User: The target is an ArsR family transcriptional regulator: MIVVPDKTMKLKYSIIGAGSRILKELDTPQTVSSLWEKVRHSDEVGTFDKYVLILDFLYALGLIEFKEGLLKKVNKNDKEGQMR

The starting design is a 94-residue minibinder: MKKKKKENDFLDILLEVFKKAKGGDTSALVKLAIQLIPPHNPLKKAIKKDPDLSEEEKEKFVKHINNQKKKLKDFIKKNDPELFEKLYEKYFKQ

Where is the site?

Model: It is mostly helical, spanning parts of target K7 to I15, T31 to S33 and T47 to A60, plus F66 and G69. The starting binder has no reliable placement there. Every structure and binding effect here is computed, so however believable, none is a measurement.

User: What do the binder swaps D12K and Q35L do?

Model: Predicted binding is essentially unchanged, so the start remains the incumbent. Reversing a charge in helix 1 and adding a hydrophobic side chain in helix 2 leave the placement unresolved.

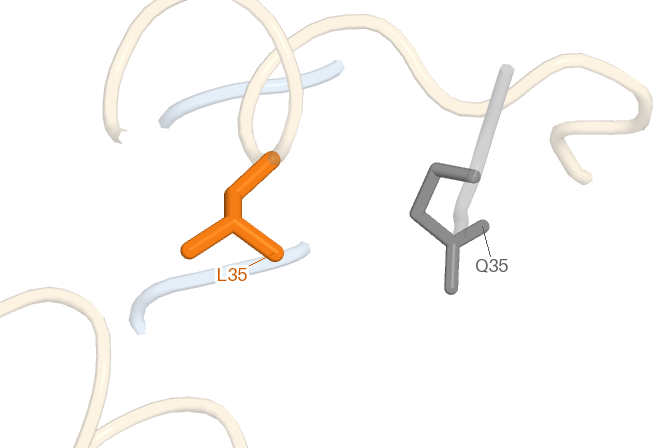
Q35L, with the old binder overlaid on the new pose: old side chain gray, new orange, and no target residue (otherwise blue) near enough to draw. Each close-up shows one of several predicted models, with close polar atoms joined by dashes; the description keeps to bonds found in a majority of the models.

User: And A46E, D50F and Q68L?

Model: They bring a predicted loss and are dropped. Helix 2 gains a charge, while a loop and helix 3 each lose a polar group. Neither design docks convincingly, so contacts cannot explain it.

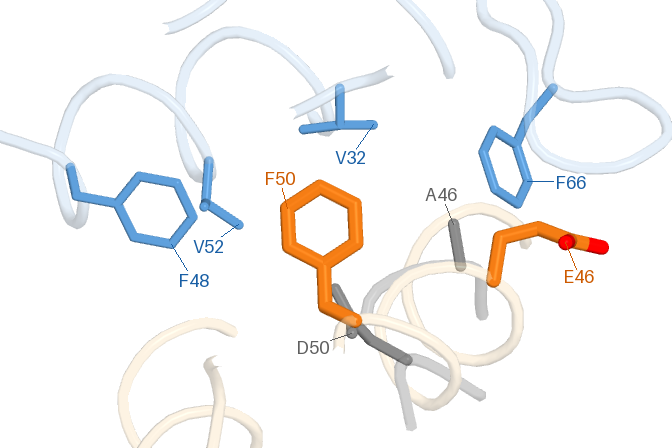
D50F and A46E near target V32, F48, V52 and F66, old binder overlaid on the new pose.

User: What about D50Q with F61E?

Model: Another predicted loss, so the start stays. The loop loses a charge and helix 3 trades a ring for an acid, still without a dependable pose to interpret.

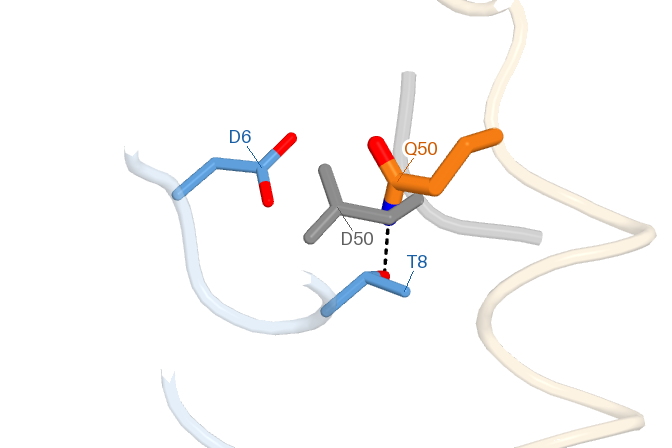
D50Q near target D6 and T8, old binder overlaid on the new pose.

User: How about L14F with H64R?

Model: This is a predicted gain, and the variant becomes the incumbent. A definite pose emerges, with binder F14 in helix 1 against target L53. Binder R64 in helix 3 lies against target F48 and forms a salt bridge with target D49. Arginine's long, positive side chain plausibly suits that aromatic and acidic pair, though either swap could be responsible.

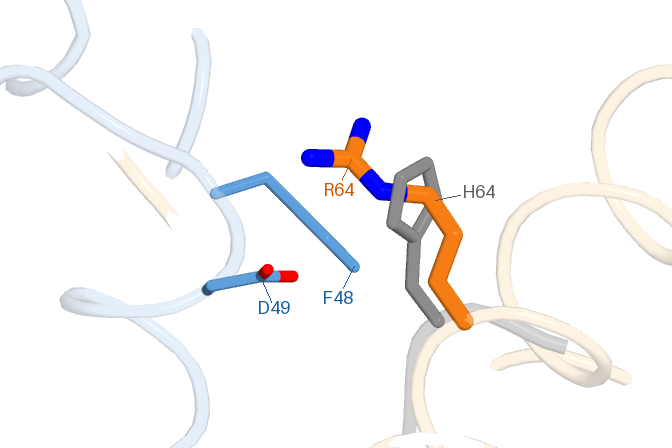
H64R beside target F48 and D49.

User: What happens with F10E and V17L?

Model: The pair gives a predicted loss, and the pose becomes uncertain. In the incumbent, binder F10 rests on target L11, K50 and L53, and binder V17 on target T8 and L11. Both swaps alter that largely nonpolar packing, so the blame cannot be assigned.

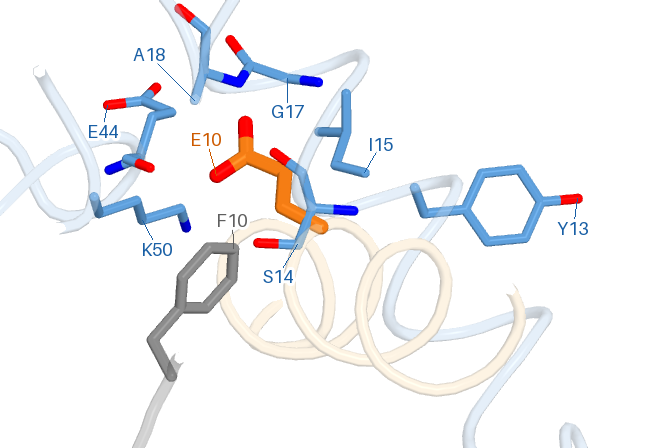
F10E near target S14, I15 and K50, variant overlaid on the earlier pose.

User: And E7F, F10Q and A46V?

Model: A predicted loss, with no clear placement. Binder E7 touches target T47 near the like-charged D49, but any relief from removing its charge is insufficient. The variant also gives up binder F10's ring and enlarges binder A46, which may have little room against target F66 and G69.

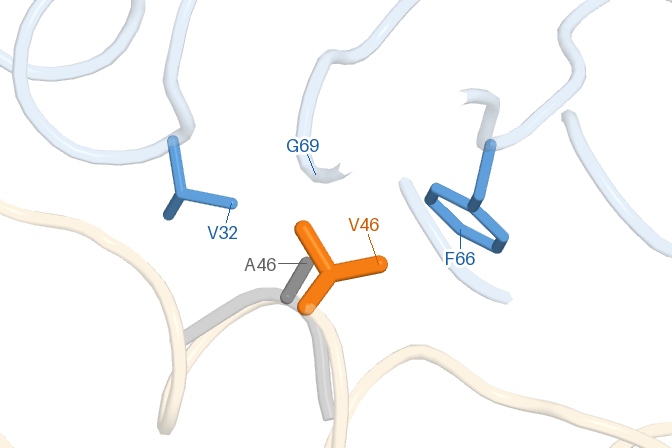
A46V near target V32, F66 and G69.

User: How does L36N with D50T fare?

Model: The predicted loss is large, and the pose is no longer dependable. Binder L36 in helix 2 normally leans on target D56. Binder D50 touches target T31 and hydrogen-bonds to S33, including its backbone. Threonine may not reproduce those bonds, though asparagine could also spoil the packing.

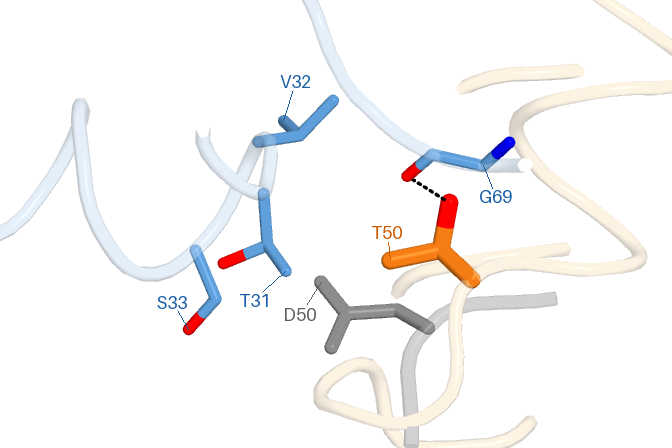
D50T near target T31, V32, S33 and G69.

User: What about K6F, V17A and Q35Y?

Model: Together they produce a predicted loss and an unsettled pose. Binder K6 and Q35 only graze target T47 and A60, respectively, and both become bulky rings. Alanine at binder 17 probably offers target T8 and L11 less surface than valine.

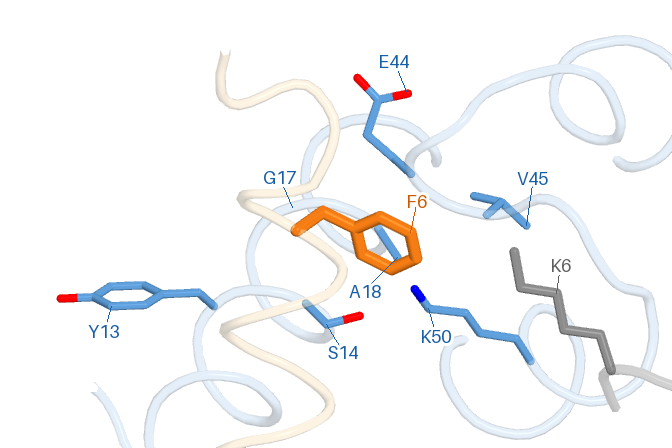
K6F near target Y13, S14, E44 and K50, variant overlaid on the earlier pose.

User: And E7I, L43F and R64K?

Model: A large predicted loss follows, without a trustworthy pose. Binder L43 nestles among target V32, V52, L55 and F66, where a ring may not fit. Lysine keeps binder R64's charge but lacks its flat head for target F48. Binder E7, beside target T47, changes too, so no cause is isolated.

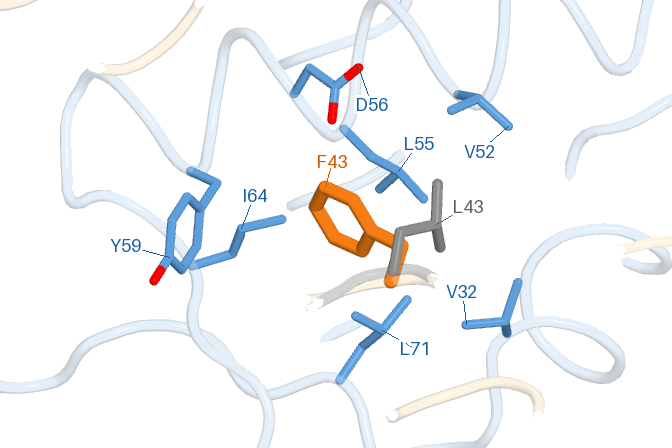
L43F among target V32, V52, L55 and Y59.

User: What do V17I and Q68R do?

Model: They cause a predicted loss, leaving the placement uncertain. Isoleucine adds a carbon beside target T8 and L11. Binder Q68 hydrogen-bonds to the backbone of target D49, an arrangement the longer arginine may not preserve.

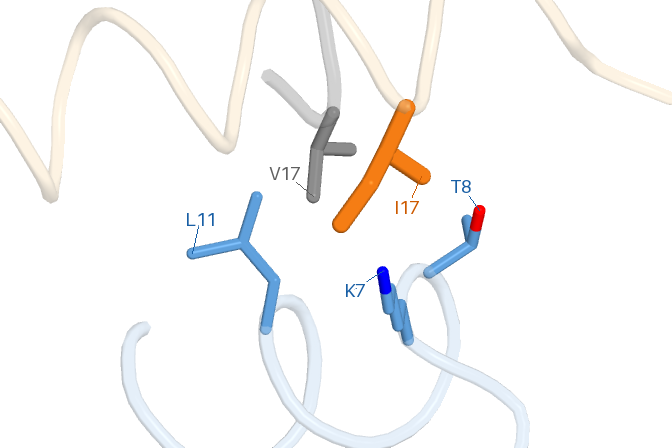
V17I near target K7, T8 and L11.

User: And V17I with K31R and K69E?

Model: This variant becomes the incumbent with a large predicted gain. Binder I17 keeps target T8 and L11 and reaches K7. Binder F10 adds target I15 and binder F18 adds target T8 and L11, while binder F14 leaves target L53.

Binder 31 has no lasting contact either way, and E69 gives up lysine's faint touch on target D56. Fuller helix 1 packing may explain the gain, but V17I also appeared in a losing variant and cannot take sole credit.

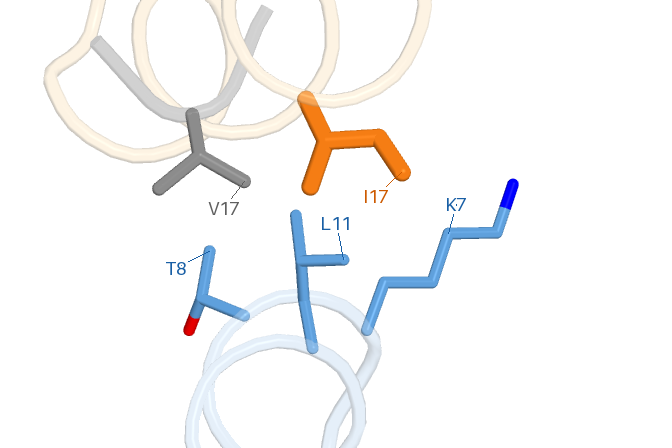
V17I against target K7, T8 and L11.

User: What about K6L, F10E and A28V?

Model: Predicted binding holds about level, so the incumbent stays. Binder 10 loses target L11, I15 and L53, keeping only K50. Binder L6 brushes target T47, and V28, like alanine, makes no stable contact. Binder L11 and F18 lose packing, perhaps offset by binder H40 meeting target D56 and binder I65 meeting target F48.

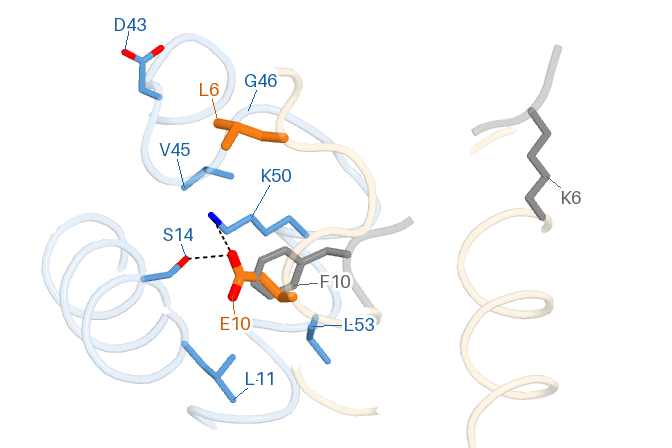
F10E and K6L near target L11, G46, K50 and L53.

User: How do Q35I and F61H fare?

Model: They yield a predicted gain and join the incumbent. Binder I35 settles against target A60, which glutamine only skimmed, plausibly a better match for that methyl group. Binder H61 keeps a ring against target F48. Binder H40 picks up target D56, while binder A21 leaves target T8. Neither swap is tested alone.

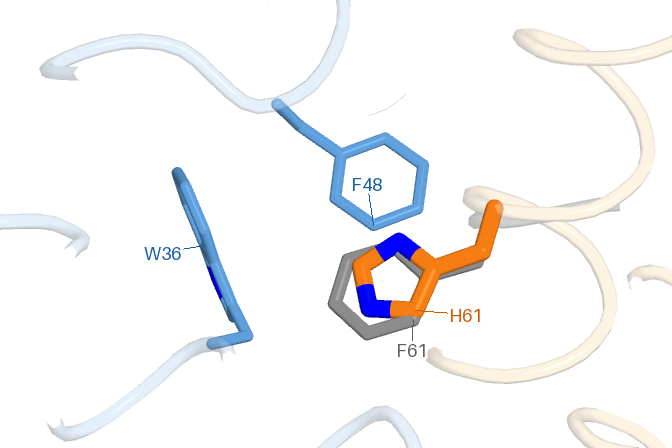
F61H near target W36 and F48.

User: And K5E with L11I?

Model: There is no appreciable predicted change, and neither is kept. Binder 5 stays clear of the target, and binder I11 meets target L53 as leucine does. Other contacts reshuffle, with binder Q68 moving its hydrogen bond from target D49 to D56.

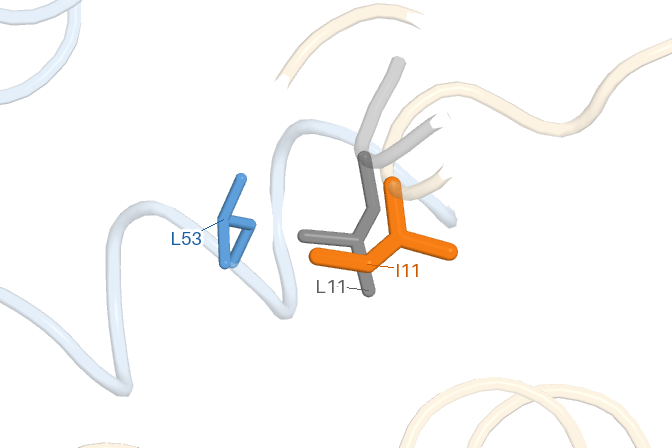
L11I beside target L53.

User: What about A28V with L72K?

Model: The result is a large predicted loss. Neither position has a lasting contact beforehand, and binder K72 now forms a salt bridge with target D56. Despite that and other new contacts, binder L11 loses target L53 and binder F18 loses target T8 and L11. Replacing leucine might disturb the binder's own packing, but that is conjecture.

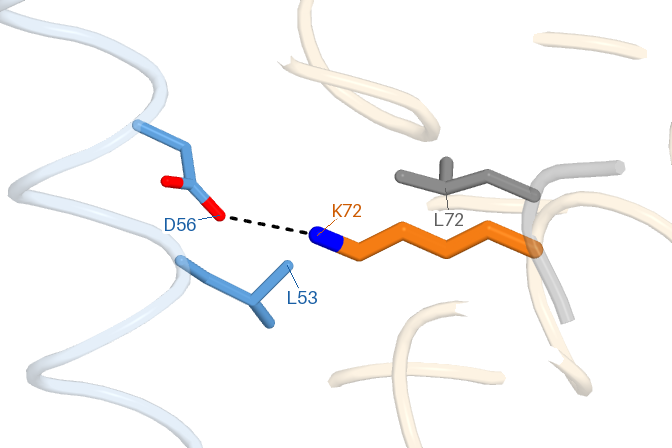
L72K near target L53 and D56.

User: And F10E with A28V?

Model: These also bring a large predicted loss. Binder 10 retains only target K50, and V28 makes no stable contact. Binder L11 loses target L53, and binder H40 loses target D56. The missing ring probably matters, yet both swaps were tolerated alongside K6L on the previous incumbent, so their cost seems to depend on context.

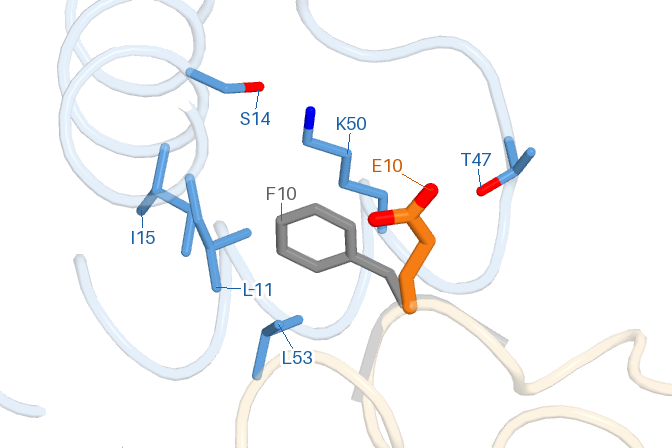
F10E near target L11, I15, K50 and L53.

User: What happens with F10E and I13V?

Model: A predicted loss, so the incumbent stands. Binder E10 merely grazes target T47 and K50, and binder V13 loses isoleucine's light touch on target L11. Binder L11, I17 and F18 also shed contacts, suggesting that helix 1 loosens.

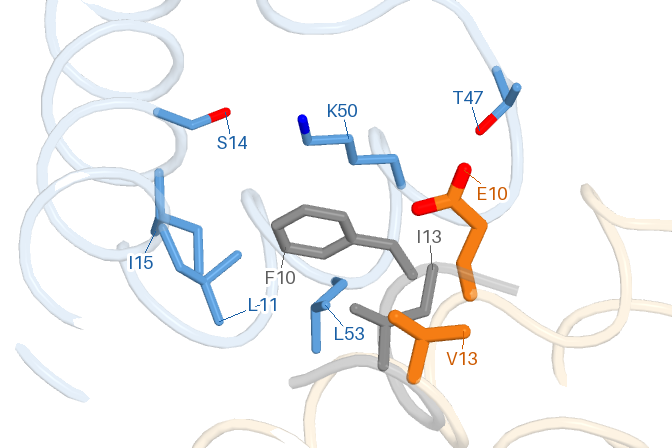
F10E and I13V near target L11, I15, T47 and K50.

User: Which design is best overall?

Model: The one carrying L14F, V17I, K31R, Q35I, F61H, H64R and K69E, with a confidently modelled interface and a large predicted gain over the start: MKKKKKENDFLDIFLEIFKKAKGGDTSALVRLAIILIPPHNPLKKAIKKDPDLSEEEKEKHVKRINNQEKKLKDFIKKNDPELFEKLYEKYFKQ

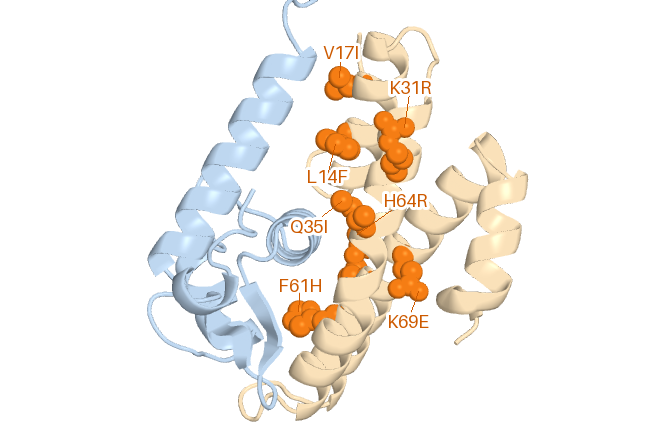
The final complex, target pale blue and binder pale orange, with side chains changed from the start as orange spheres.

User: What does this target want from a binder?

Model: The predictions favor broad hydrophobic packing with well-placed polar anchors, though grouped swaps leave individual contributions uncertain. In helix 1, that means binder F10, L11, F14, I17 and F18 covering target T8, L11, I15, L53 and F57. Isoleucine seems acceptable at binder 11.

In helix 2, they favor aliphatic side chains: binder I35 on target A60, L36 on target D56 and F57, L43 among target V32, V52 and F66, and a small A46 by target G69.

The favored polar anchors are binder D50 with target S33, H40 with target D56, and R64 and Q68 with target D49. Binder H61 and R64 also cover target F48.

The predictions generally discourage polar replacements for binder F10, and disfavor variants that enlarge L43 or A46 or replace D50, R64 or Q68. They also caution against trading hydrophobic packing for an extra salt bridge.